Side-chain preferences of a minibinder against UbiT

The site on ubiquinone biosynthesis accessory factor UbiT poses a mixed chemical problem. Its largely helical surface presents leucines, valines and a tryptophan among several arginines, so a binder must cover nonpolar side chains while accommodating positive charge.

Target sequence: MLNRQRLLLGVAGRLLPLAAKVPRGLQHLVLQRVANRLFAQPLEEGAFDLLEGRWLRLEVRDLGVGWCVTRVPGGLRLVERPRASVTIRGDWRDFLLLASRHEDPDTLFFRRRLVIEGDTELGLAVKNLLDSLDPEHLPPWLWNAVERAGRAVQEERGEAPQGPVQGARGG

Starting binder, 76 residues: HSAEEKEEEDWQFIKSILMLFQKGILKLYAGKPGAKKALREFKKFEKTVKKDPKHADEALIRLAKFLTAIEEAKAQ

Computed backbone of the complex, before any changes:
């Protein structure tokens, strides 16, 4: 019987560096479609309206990629820009720990695993928005994969296995 | 049922994304001798994901074999 979490993490660690080498146009097309599909409900509720006229750059340091995202009529738009209102930067494993809820966001930022540069108030508002999103609106199999991959990252670092952290913890 | 239709649509969407990236990666290694093995593993992935979403574990295994073939082609 395969250890599913280790297989998922192993596949991610091998796939992501290769995916980062595909042309940026394909990256933008895919990530924009994925983001708009996964966040359709929060978008409709206005949760991402804070990005109107502003640009969030997400940089994945160890993969050597980054994307700028903004809110436009119709959803989120990914573009290439030389400057952004705020940049959130980190390694792909730390972004995964954030997304999987296996690490408290405040801990990741306090320990400089994720770094906000630029408009810090906007960056913290984005962090709080992402922390507030309800995983129940994701496909269950997708959430299960993300949660298990995050658990495998924790085990890789020698941390005790535990389920996702419910919401934000104070620290 | 509406929730079941959304789950099927989400699966079709994610599988198309994974196939797009695999095709993009195949293009990066086009012409190398090992790329034929990677293409065969991609075709097996495609066949596996045409089945219902219950084959996600098998699809993950096929993706891992695709990556192994790409790594072999990269070494050439």

All structures and binding effects here come from a computational model, not from measurement. Each mutant is made from, and compared with, the best binder so far, called the working design.

D10E lengthens a binder helix 1 aspartate that forms a salt bridge with target R37 and rests against target P139. With this mutation, the predicted interaction is essentially undisturbed, and the working design stays. Glutamate keeps the proline contact without the bridge, suggesting that this ion pair is dispensable.

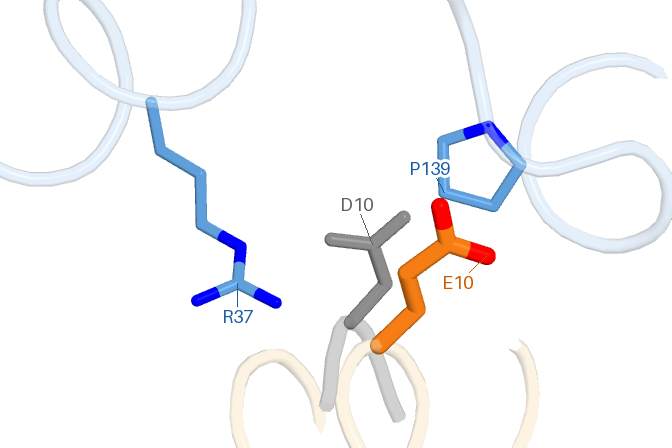
D10E beside target R37 and P139, with the old side chain gray, the new one orange and target residues blue. Each close-up shows one of several predicted models, with close polar atoms joined by dashes; the description keeps to bonds found in a majority of the models.

L63T replaces a helix 3 leucine that touches target V11. Predicted affinity is diminished relative to the working design. Threonine still reaches that valine, and binder W11 gains contact with target R4, but the small polar residue probably suits this nonpolar spot less well than leucine.

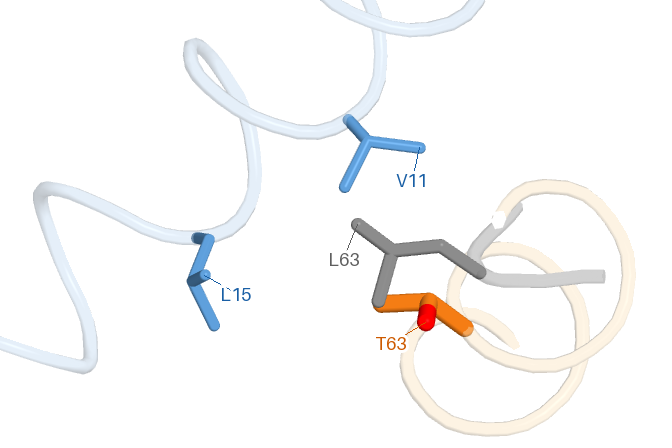
L63T with target V11 and L15.

G31K changes a loop glycine that has no persistent contact with the target. Given this mutation, the model expects improved binding, and G31K joins the working design. Lysine makes no lasting contact either, so the contacts do not explain the gain.

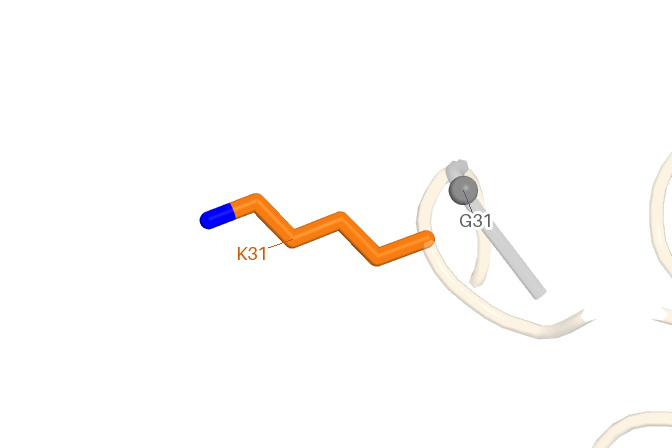
G31K, with no target residue near enough to draw.

L67I alters a helix 3 leucine lying against target V11, R14 and L15. In the model, it seems to hurt binding. Isoleucine keeps all three partners, but binder W11 loses target W141, and binder A64 loses its backbone hydrogen bond to target R14. Branching nearer the backbone may disturb how the helices sit.

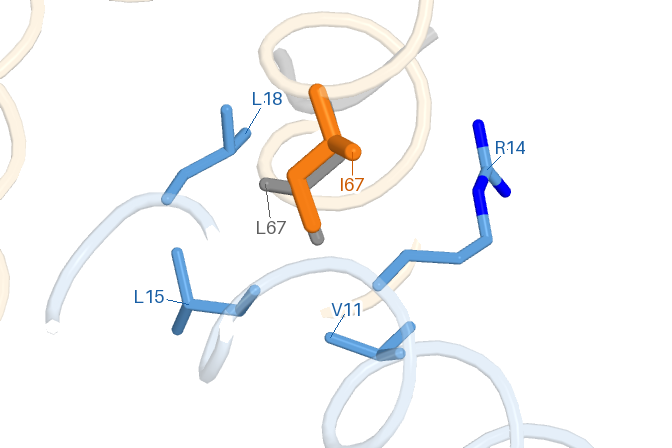
L67I among target V11, R14, L15 and L18.

L63Y puts an aromatic ring in place of the leucine touching target V11. Through this change, predicted affinity falls sharply. Tyrosine meets target L15 instead, and binder I17 parts from target V34. Together with the threonine result, this suggests a space suited to a medium-sized aliphatic side chain.

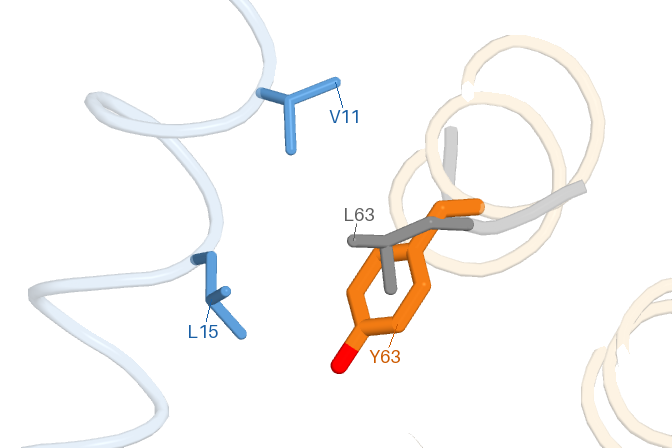
L63Y with target V11 and L15.

E71S removes the helix 3 glutamate that pairs with target R14. It is expected to weaken binding greatly. The model cannot place this mutant reliably, so its contacts are unknown, although loss of the arginine's acidic partner is a plausible cause.

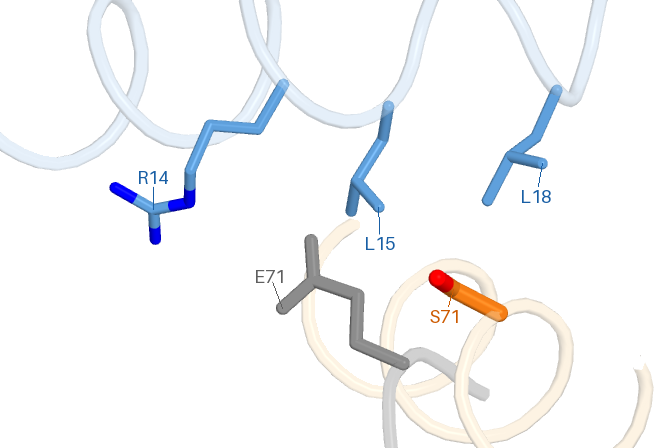
E71S near target R14, L15 and L18.

L28F enlarges a helix 1 leucine that contacts target K21 and V22. Due to this mutation, the modelled interaction is severely undermined. Phenylalanine finds no stable partner and the binder shifts, separating its D10 from target P139 and its I17 from target V30 and V34. The ring probably cannot fit where leucine does.

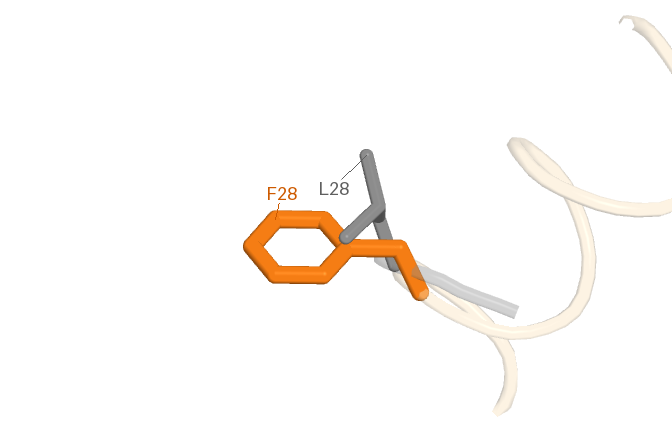
L28F, with the old binder laid onto the new pose and no target residue near enough to draw.

D57L substitutes a nonpolar residue for the helix 3 aspartate that bridges to target R4. Computed affinity ends up far below that of the working design. No dependable binding arrangement emerges, possibly because this charge pair helps to locate the helix.

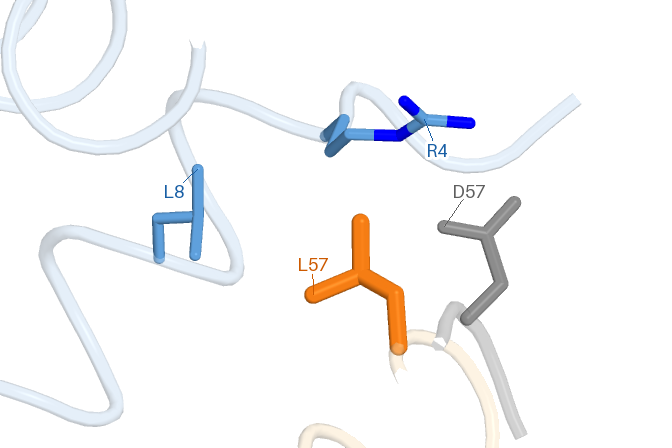
D57L laid onto the earlier design's pose, with target R4 and L8.

W11F shrinks the helix 1 tryptophan that lies against target W141. Given this change, the model expects greatly diminished binding. Phenylalanine only grazes the target tryptophan, which suggests that the larger indole ring is needed to span the gap.

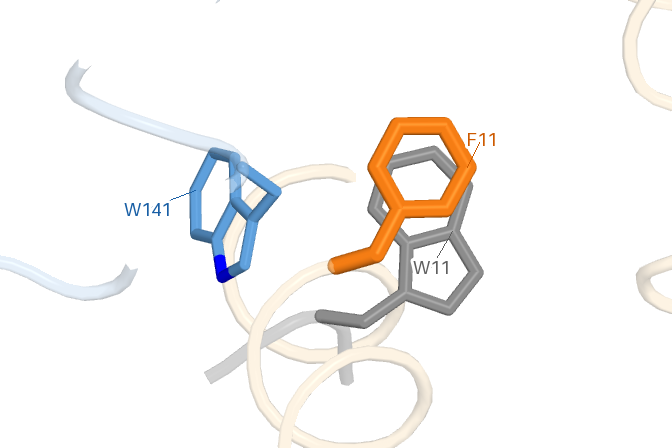
W11F with target W141.

T68Y replaces a helix 3 threonine that hydrogen-bonds to target R14. The prediction points to much poorer binding. The mutant's placement is too uncertain to assign contacts; tyrosine retains a hydroxyl, but may be too large to present it in the same place.

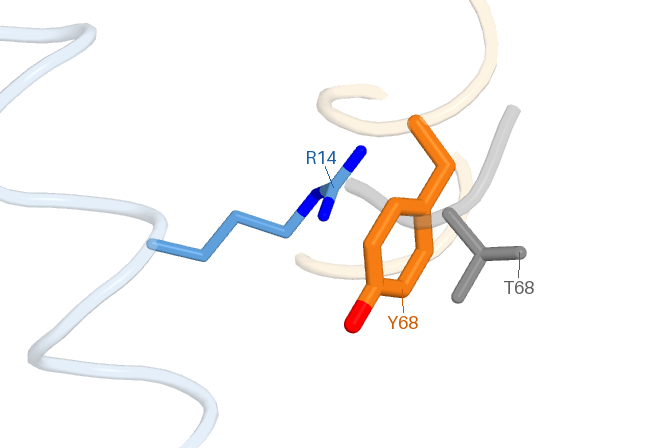
T68Y with target R14.

I25Y modifies a helix 1 isoleucine resting on target L18. With this substitution, modelled affinity drops steeply. Tyrosine still touches that leucine and adds a hydrogen bond to its backbone. However, binder F21 moves from target V30 to target L15 and L18, while binder L28 and Y29 lose target K21 and L18, respectively. The disturbed packing probably outweighs the added bond.

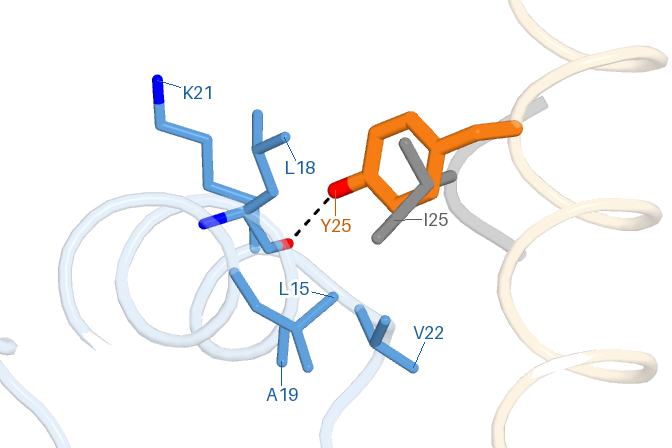
I25Y among target L15, L18, A19, K21 and V22.

I17E introduces a charge at a helix 1 isoleucine that contacts target V30 and V34. It is expected to improve binding, and it is carried forward alongside G31K. Glutamate forms a salt bridge with target R33 while staying against target V34. Binder I14 also gains target V34, and binder F21 gains target Q27. Glutamate likely suits this boundary because its methylene groups cover the valine while its carboxylate reaches the arginine.

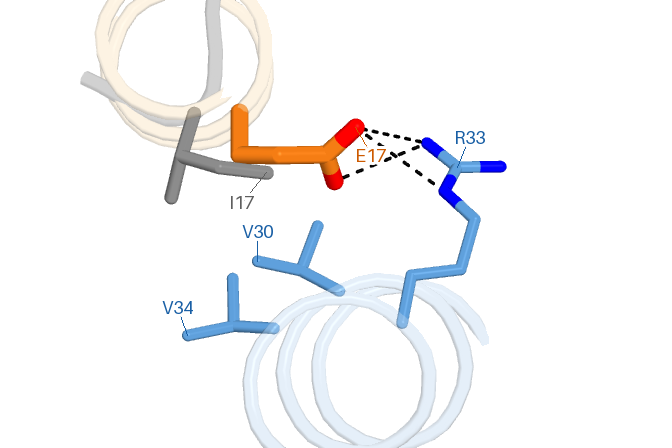
I17E with target V30, R33 and V34.

D52G removes the side chain of a loop aspartate with no consistent target contact. Owing to this mutation, the predicted interaction is reinforced, and D52G enters the working design. Glycine has no regular partner either, but binder E7 gains target P140, binder K15 gains target W141, and binder I14 moves from target V34 to L38. A more flexible loop may let the helices settle differently, though any such effect is indirect.

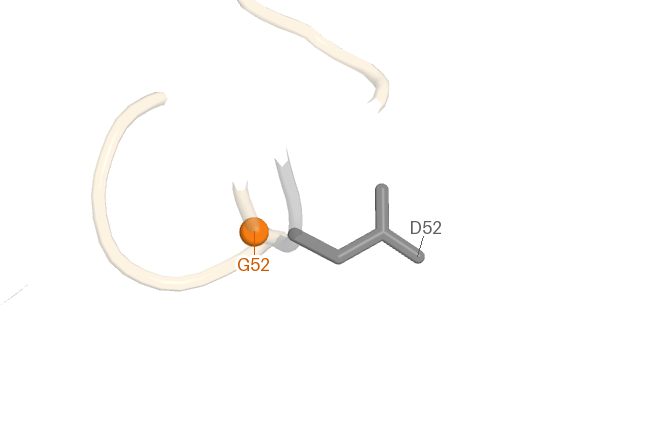
D52G, with no target residue near enough to draw.

A64D adds an acid at a helix 3 alanine whose backbone hydrogen-bonds to target R14. Predicted affinity is roughly retained, and the working design keeps alanine. Aspartate touches target L7 and forms a salt bridge with target R14, but binder E71 loses its own bridge to that arginine. One ion pair apparently just replaces another.

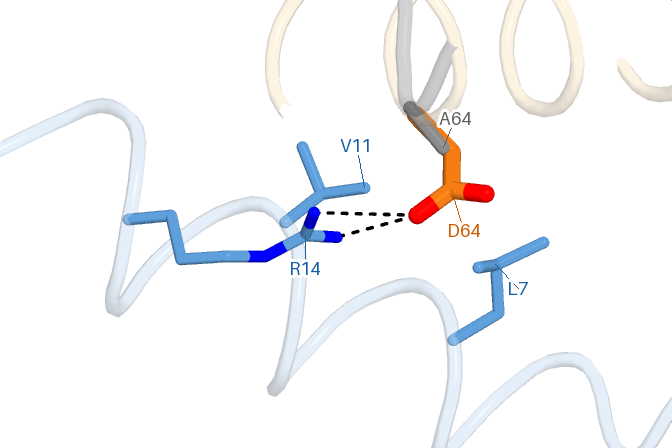
A64D with target L7, V11 and R14.

T68Q exchanges the threonine bonded to target R14 for a longer amide. Here the model expects much weaker binding. Glutamine also hydrogen-bonds to the arginine, yet the binder moves, and its I14, K15 and L20 lose target L38, W141 and V30, respectively, despite new contacts elsewhere. As with tyrosine, the likely problem is excess length.

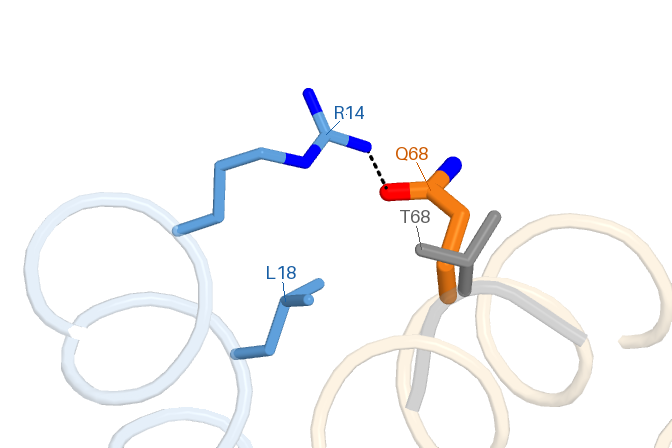
T68Q with target R14 and L18, the old binder laid onto the new pose.

I25V trims one carbon from the isoleucine on target L18. By computation, this seems to hurt binding badly. Valine contacts target V22 instead, and the binder is displaced, with its L28 on target P23 and its D57 paired with target R148. Since tyrosine also fares poorly, the position appears to depend on isoleucine's particular size and shape.

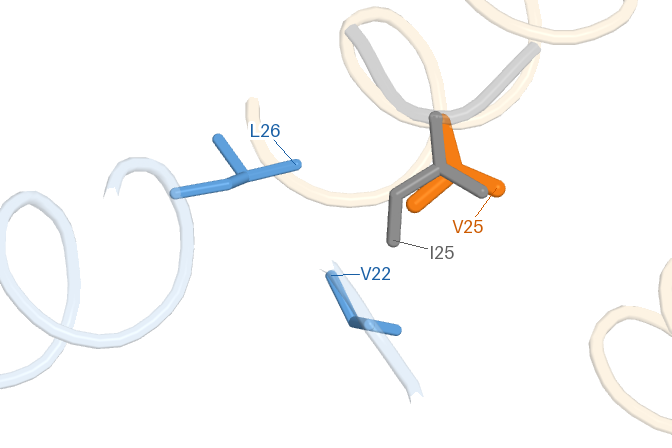
I25V with target V22 and L26, the old binder laid onto the new pose.

D57W places a large aromatic residue where aspartate pairs with target R4. Through this mutation, predicted affinity falls a long way. The binder repositions, laying the tryptophan against target A145, R148, A149 and A152, while binder E9, K15 and F21 lose target R37, W141 and A19, respectively. As with leucine, a hydrophobic side chain seems unable to replace the charge pair.

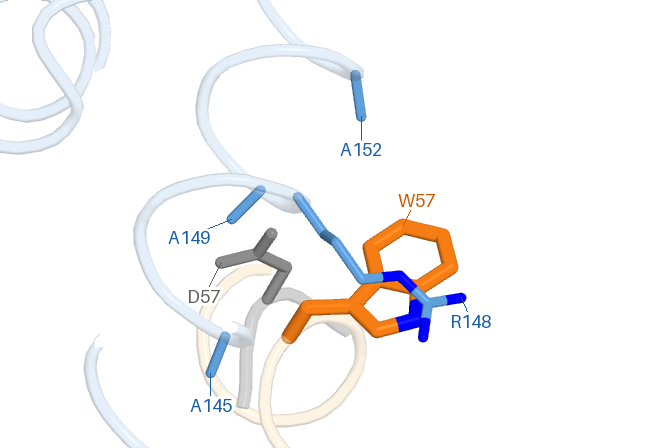
D57W with target A145, R148, A149 and A152, the old binder laid onto the new pose.

The best design of the series carries I17E, G31K and D52G. It ranks far above the start in predicted binding, and its interface is modelled with confidence.

Final sequence: HSAEEKEEEDWQFIKSELMLFQKGILKLYAKKPGAKKALREFKKFEKTVKKGPKHADEALIRLAKFLTAIEEAKAQ

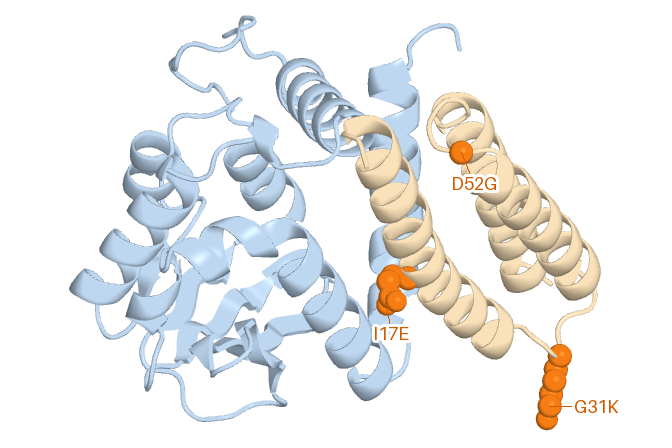
The final complex, with the target pale blue, the binder pale orange and side chains that differ from the start as orange spheres.

The predictions favor a binder whose helices 1 and 3 combine closely fitted hydrophobic residues with acids facing the target's arginines. On helix 1, they favor tryptophan at position 11 against target W141, isoleucine at 25 against target L18, and leucine at 28 beside target K21. Binder F13, I14, F21 and L60 supply further nonpolar contacts, although no mutant tests them. On helix 3, leucines at 63 and 67 are preferred over the patch around target V11 and L15.

Around this core, the model favors glutamate at binder position 17 for target R33, aspartate at 57 for target R4, and threonine at 68 with glutamate at 71 for target R14. A second acid for that last arginine brings no clear gain. In the binder's loops, lysine at 31 and glycine at 52 are favored without lasting target contacts. The predictions argue against removing the acids at 57 or 71, lengthening the side chain at 68, placing aromatic rings at 25, 28 or 63, shrinking the residues at 11, 25 or 63, and moving the branch point at 67.